# Shaping a minibinder for the response regulator UvrY

How does a small protein grip a surface where greasy side chains lie among hydroxyls, amides and charges? It has to cover the nonpolar atoms without depriving the polar ones of partners. That was the problem at this largely helical site on UvrY, a response regulator from an unclassified member of the Spirochaetota.

The target, possibly a single domain of the protein, was: MRSSKKHSVLIVEDHSIVRMGLSMLISQLDDISICSEAESGEAALEFLKKEKPDLIIVDISLQDMNGLDLIKYIKKIDSEIPILVLSVFDETFYAERAFAAGAMGYIMKQEASEVIVKAIKTVLSKQLYASEIIKNRLMMKALRKQEGEDISVSSLTDRELQVFELIGQGFDTREIAEKLRLSVKTVDTYKEHIKDKLNLKNATELIQQASRWELTRQK

The starting binder, 68 residues long, was: SEEERRDRELFKRMFSSFMRLALEYGERYPDLFYEFFREFKRASSFRDKERAFREFERRLEAAERAEQ

Predicted complex (target, then binder):
Amino acid sequence: MRSSKKHSVLIVEDHSIVRMGLSMLISQLDDISICSEAESGEAALEFLKKEKPDLIIVDISLQDMNGLDLIKYIKKIDSEIPILVLSVFDETFYAERAFAAGAMGYIMKQEASEVIVKAIKTVLSKQLYASEIIKNRLMMKALRKQEGEDISVSSLTDRELQVFELIGQGFDTREIAEKLRLSVKTVDTYKEHIKDKLNLKNATELIQQASRWELTRQK
Amino acid sequence: SEEERRDRELFKRMFSSFMRLALEYGERYPDLFYEFFREFKRASSFRDKERAFREFERRLEAAERAEQ
Repeated sequence: MRSSKKHSVLIVEDHSIVRMGLSMLISQLDDISICSEAESGEAALEFLKKEKPDLIIVDISLQDMNGLDLIKYIKKIDSEIPILVLSVFDETFYAERAFAAGAMGYIMKQEASEVIVKAIKTVLSKQLYASEIIKNRLMMKALRKQEGEDISVSSLTDRELQVFELIGQGFDTREIAEKLRLSVKTVDTYKEHIKDKLNLKNATELIQQASRWELTRQK
Repeated sequence: SEEERRDRELFKRMFSSFMRLALEYGERYPDLFYEFFREFKRASSFRDKERAFREFERRLEAAERAEQ
């Protein structure tokens, strides 16, 4: 006898057109259905007060809150619900943070058509899903754990990481301020905080470390 | 069947194209995406879904040229 039980999915995505794409995909799957769609992190948290989905798909680039913080809040509400992150952000910068926050999987939106069905089924089975690139980085991180170097980078706030990333890409303070819609003074404050947290002596070391970090994400 | 296998492969390509276009053009031409989605949901056969998608692609391309 076959049970036609469907796994319920909550989608947290503020881009309505992307939600349409996910709806089209999931409608073609026999064992999975969407129980709700939330356009914001706050809406997702309100839904979870009322109902427990079997899976939550989260866009980390939400406008109302930090998506990594949303993952942490969800895990505090219910630690058993698997979370699959779907993001436009480069996985080499954000995937490790997402897993540390409690995510069970991470995929980039650009690759979703190839991997999302497998990723959904993997995390519904309570197994971790990551690309080969991220699996290798997690392995390399474990091998380097005695030096604590990744811990220093992981101590950056999301905004500090954005600044660090842009430094590694070669942008100067004015360009960073323009891209993030901050004052130059505010960007300089972030640079000072980054140097303190990573134990860097000066701007030259900051640039060197940021550039080094940028180069390793493509391996 | 072979036809069902072909339809699944074609759907996968359609979904991939849709997501790429959504990420690039979704905020600029949302009404075109909404119209396609309604036609997609209304269509009962894969052939009709694919036809709706091809028409959507043509309309999107035309809208992009008009903005030039």

All structures and binding effects here were inferred by computation, not observed. A script chose the replacements, making each variant from the best design so far, which we will call the baseline.

## 1. p.Glu27Leu and p.Phe37Leu

We began with two leucine replacements. The binder's Glu27, in helix 1, grazed target His15, while its Phe37, in helix 2, lay against target Met20, Ser23 and Met24.

The variant was far inferior by the score and was dropped. Its position on the target was uncertain, so no contacts could tell us which replacement was responsible.

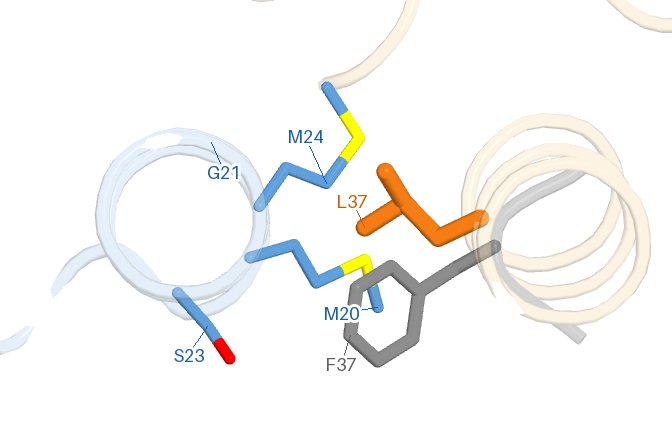
Here p.Phe37Leu is overlaid on the earlier pose, with the old side chain gray, the new one orange, and target Met20, Gly21, Ser23 and Met24 blue. These views use one predicted model apiece and draw its polar contacts as dashes; the text counts only contacts that most of the models share.

## 2. p.Phe37Tyr

This replacement added a hydroxyl to the same binder ring, over target Met20, Ser23 and Met24.

Superior by the score, the variant became the baseline. Tyr37 kept both methionines but no longer rested on Ser23. A polar tip may have suited the edge of a greasy patch, though the contacts did not explain the gain.

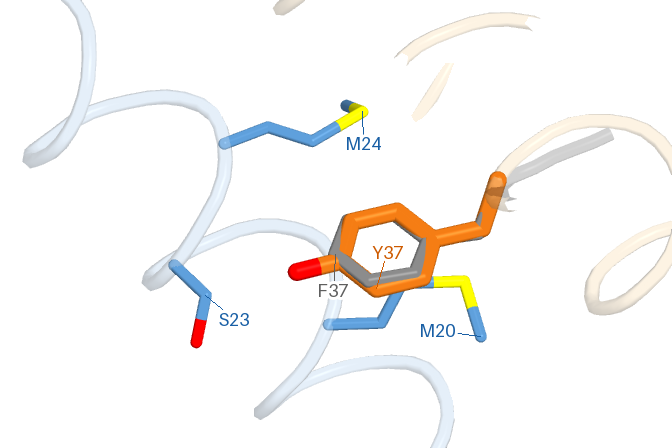
The p.Phe37Tyr replacement is shown beside target Met20, Ser23 and Met24.

## 3. p.Ser16Lys and p.Phe46Met

The binder's Ser16, in helix 1, hydrogen-bonded to target Ser113. Its Phe46, in helix 3, had no lasting contact with the target.

By the score this pair was far superior, and both replacements were carried forward. Lys16 lay along target Ser113 and Glu114, forming a salt bridge with the latter, while Met46 just brushed target Gln28. The charge pairing was the likelier cause, but neither replacement was tested alone.

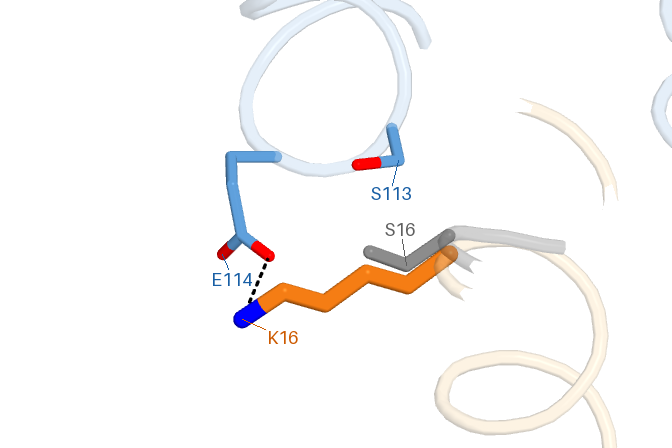
This view shows p.Ser16Lys with target Ser113 and Glu114.

## 4. p.Ala22Met and p.Leu23Val

Further along helix 1, binder Ala22 sat against target Ile17, and binder Leu23 against target Lys109 and Gln110.

The result was far inferior by the score, so the baseline stood. Met22 reached target Ile17 and Val18, but Val23 lost its hold. Crowding at 22 or the shorter reach at 23 could have been to blame.

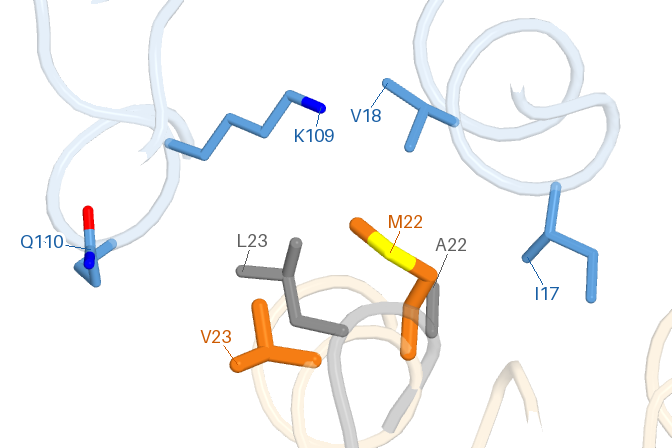
Both p.Ala22Met and p.Leu23Val appear with target Ile17, Val18, Lys109 and Gln110.

## 5. p.Phe11Tyr and p.Tyr34Phe

One ring gained a hydroxyl and another lost one. Binder Phe11, in helix 1, covered target Met24, Leu25 and Gln28. Binder Tyr34, in helix 2, hydrogen-bonded to target Ser16 and touched target Ile17 and Met20.

This exchange proved far inferior by the score. Of those partners, Tyr11 kept only Gln28, while Phe34 touched Ser16 and Met20 without the hydrogen bond. Either loss might have mattered.

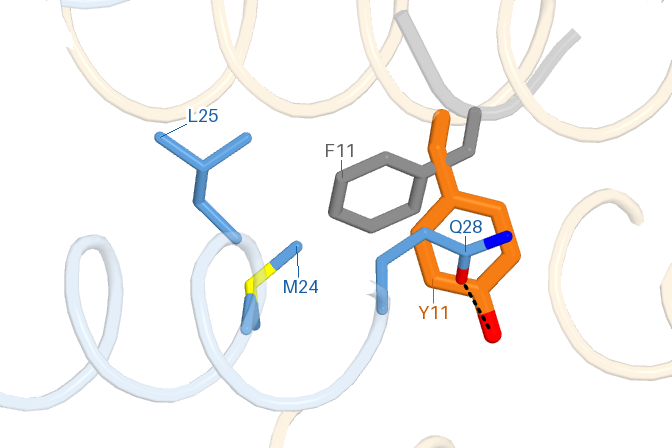
Target Met24, Leu25 and Gln28 are drawn around p.Phe11Tyr.

## 6. p.Phe11Val and p.Phe18Val

Valine replaced two helix 1 rings: Phe11, on target Met24, Leu25 and Gln28, and Phe18, across target Ile17, Met20, Gly21 and Met24.

By the score, the variant was inferior by a wide margin. Neither valine held a steady contact, and new contacts from binder Lys16 and Met19 did not compensate. Glycine leaves a hollow on a helix, and valine was probably too short to fill the one at target Gly21.

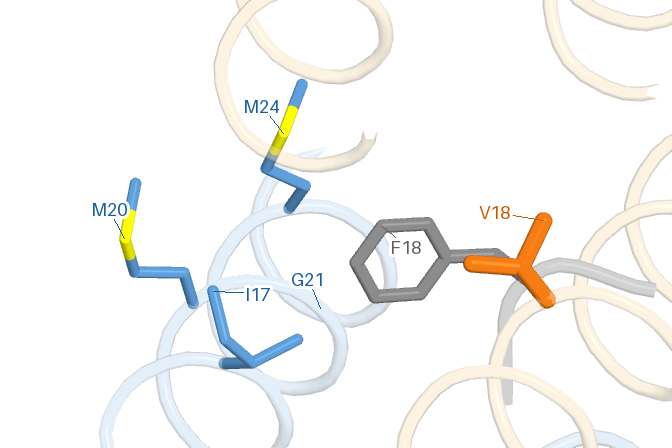
Here p.Phe18Val is seen with target Ile17, Met20, Gly21 and Met24.

## 7. p.Lys16Gln and p.Phe18Met

Binder Lys16, paired with target Glu114, became neutral, and binder Phe18, over target Gly21 and its neighbours, became a flexible chain.

The combination was far inferior by the score. No reliable arrangement of the complex emerged, leaving both the lost charge and the lost ring as suspects.

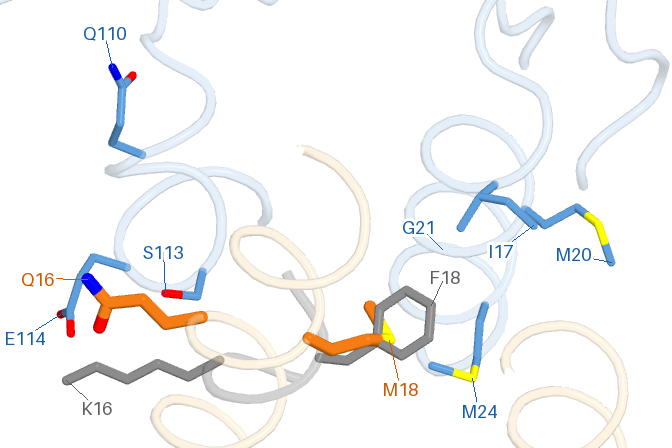
The p.Phe18Met and p.Lys16Gln replacements appear with target Ile17, Met20, Gly21, Met24, Gln110, Ser113 and Glu114.

## 8. p.Glu3Gln

Binder Glu3, early in helix 1, made no persistent contact with the target.

The variant was about level by the score, and the baseline stayed. Gln3 made no such contact either, suggesting that this charge mattered little.

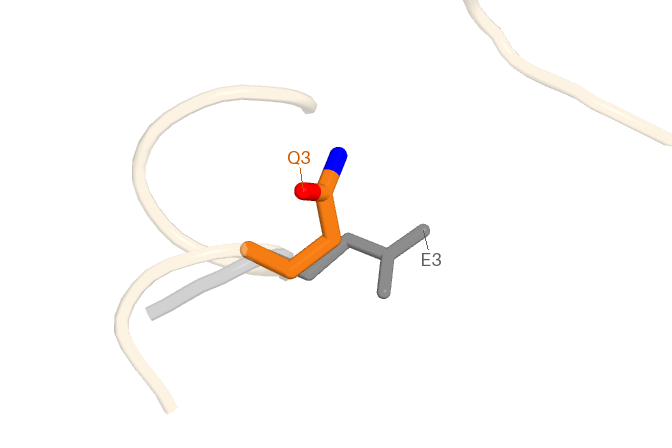
This view shows p.Glu3Gln, with no target residue near enough to draw.

## 9. p.Met19Gln and p.Tyr34Met

Binder Met19, in helix 1, skimmed target Val18 and Gly21. Binder Tyr34 offered its hydroxyl to target Ser16 and its ring to target Ile17 and Met20.

This pair came out inferior by the score. Gln19 had no stable partner, and Met34 retained only target Met20. Elsewhere, binder Tyr37 gained a hydrogen bond to target Ser23, but binder Lys16 lost its packing and salt bridge. The losses presumably outweighed the gains.

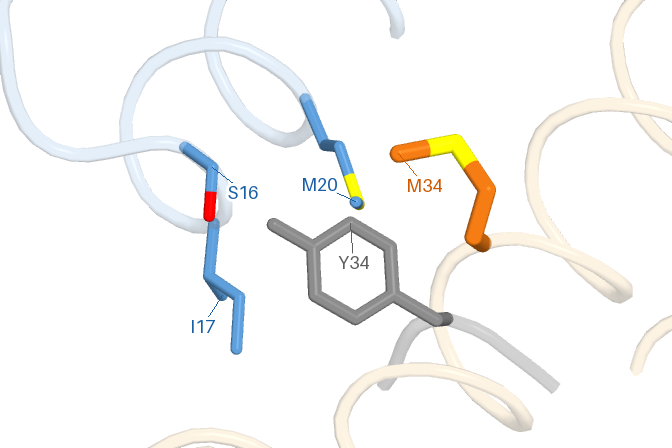
Target Ser16, Ile17 and Met20 are shown beside p.Tyr34Met.

## 10. p.Phe11Glu and p.Ala22Asp

Acids replaced binder Phe11, on target Met24, Leu25 and Gln28, and binder Ala22, on target Ile17.

The variant was far inferior by the score and could not be placed with confidence. Stripping water from carboxylates to set them against hydrocarbon is costly, which was a plausible reason.

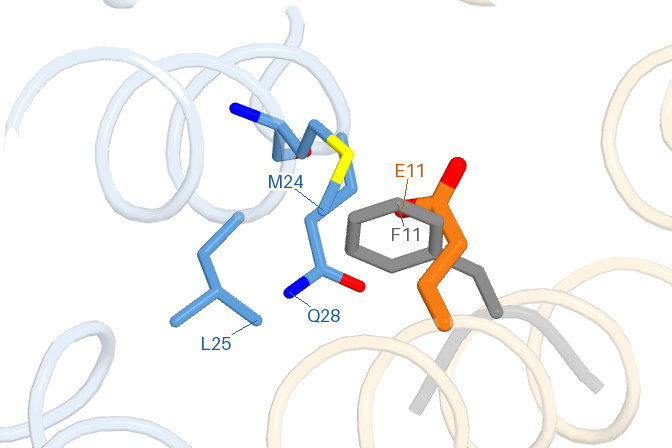
Here p.Phe11Glu is drawn with target Met24, Leu25 and Gln28.

## 11. p.Lys16Met and p.Phe40Leu

Binder Lys16 touched target Ser113 and paired with target Glu114, while binder Phe40, in helix 2, leaned on target Met24.

By the score, the baseline remained far superior. The variant had no dependable binding geometry, so we could not separate the cost of removing a charge from that of removing a ring.

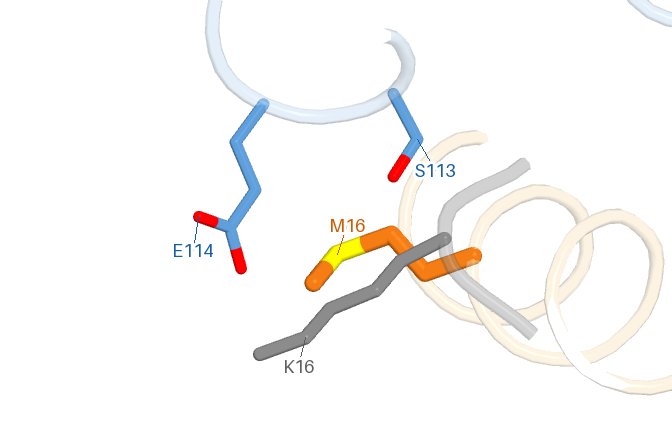
The p.Lys16Met replacement appears with target Ser113 and Glu114.

## 12. p.Met19Ile

Binder Met19, in light contact with target Val18 and Gly21, became a branched hydrophobic residue.

That alone left the design far inferior by the score. Ile19 grazed the same residues and target Lys109, while binder Leu23 lost its packing against Lys109, and binder Lys16 against target Glu114. Branching next to the backbone may have disturbed how the helix sat.

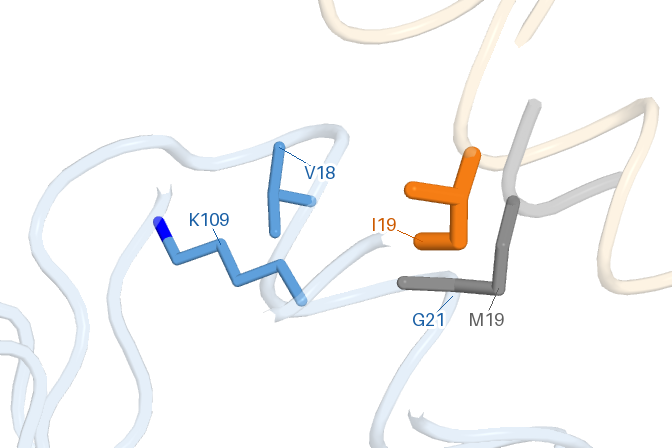
This view shows p.Met19Ile near target Val18, Gly21 and Lys109.

## 13. p.Phe11Tyr

Tyrosine was now tried by itself in place of binder Phe11, over target Met24, Leu25 and Gln28.

It was far inferior by the score. Tyr11 hydrogen-bonded to target Ser27, Gln28 and the backbone of Met24, yet it left target Leu25, as it had in variant 5. Binder Lys16 also lost packing against target Glu114. New hydrogen bonds often merely replace bonds to water, and these apparently did not repay the lost nonpolar contact.

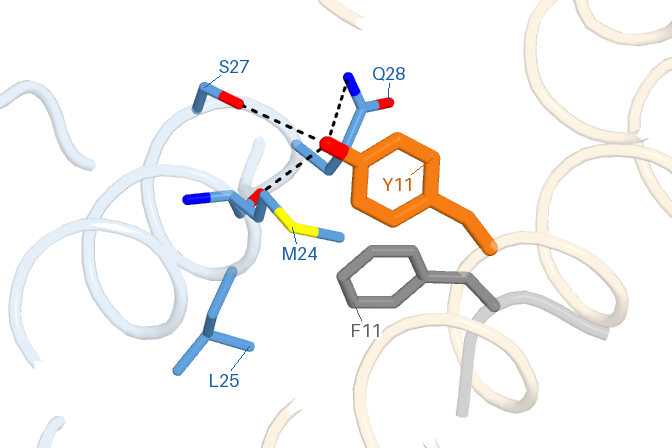
Target Met24, Leu25, Ser27 and Gln28 are drawn with p.Phe11Tyr.

## 14. p.Gly26Val and p.Met46Leu

Both binder residues made only glancing contacts: Gly26, in helix 1, with target Ile17, and Met46 with target Gln28.

The pair was far inferior by the score and was discarded. Val26 pressed on Ile17, Leu46 had no steady partner, and binder Phe11 traded target Met24 and Leu25 for Ser27. The added bulk may have shifted helix 1, though its effect was not isolated.

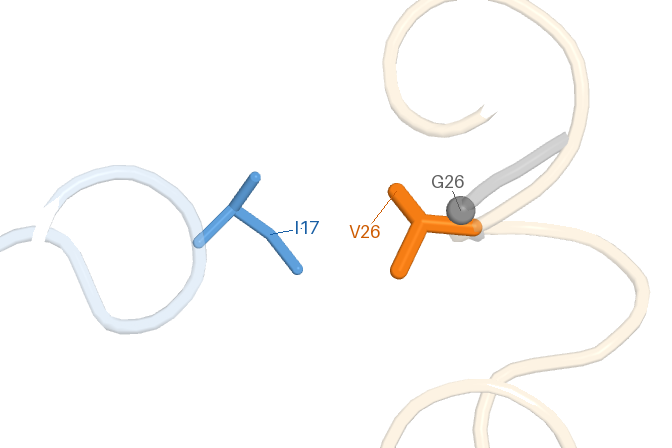
Here p.Gly26Val is shown beside target Ile17, with the old binder overlaid on the new pose.

## 15. p.Phe40Tyr and p.Glu64Ile

Binder Phe40 rested on target Met24, while binder Glu64, in helix 3, had no regular partner on the target.

This variant was superior by the score and became the baseline. Tyr40 kept Met24 and added a hydrogen bond to target Gln28, whereas Ile64 stayed off the interface. Binder Tyr37 gained a hydrogen bond to target Ser23, and binder Lys16 kept its salt bridge to target Glu114 despite losing packing there. Tyr40 seemed the likelier contributor, but the two replacements came together.

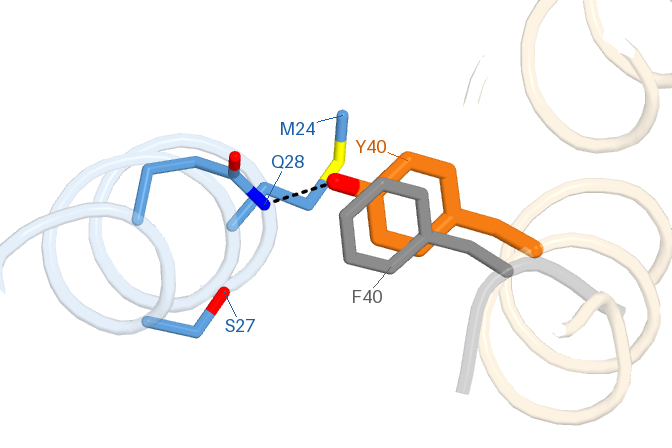
The p.Phe40Tyr replacement is seen with target Met24, Ser27 and Gln28.

## What the target asked of a binder

The best design was variant 15, carrying p.Ser16Lys, p.Phe37Tyr, p.Phe40Tyr, p.Phe46Met and p.Glu64Ile. It was far superior to the start by the score, with a confidently predicted interface.

Its sequence was: SEEERRDRELFKRMFKSFMRLALEYGERYPDLFYEFYREYKRASSMRDKERAFREFERRLEAAIRAEQ

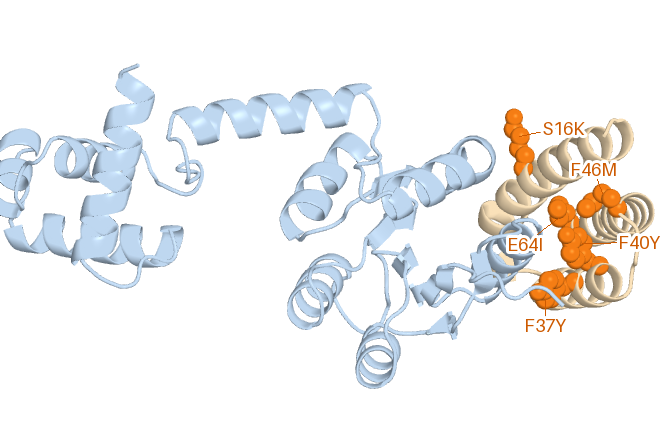
The final complex is shown with the target pale blue, the binder pale orange, and side chains differing from the start as orange spheres.

The predictions favored an aromatic face, spread over two helices, covering target Ile17, Met20, Gly21, Met24 and Leu25. The binder supplied phenylalanines at 11, 15, 18, 33 and 36, although 15, 33 and 36 were never varied. Its tyrosines at 34, 37 and 40 joined that packing while hydrogen-bonding to target Ser16, Ser23 and Gln28, respectively. Alongside, the favored design set Lys16 against target Glu114, Leu23 against target Lys109 and Gln110, and Glu27 against target His15.

Among binder replacements, the predictions most clearly disfavored tyrosine at 11 and isoleucine at 19. Paired replacements argued more tentatively against removing interface rings, neutralizing Lys16, enlarging Ala22 or Gly26, and putting acids on the greasy patch. Overall, the predictions favored new polar contacts only where the nonpolar packing survived.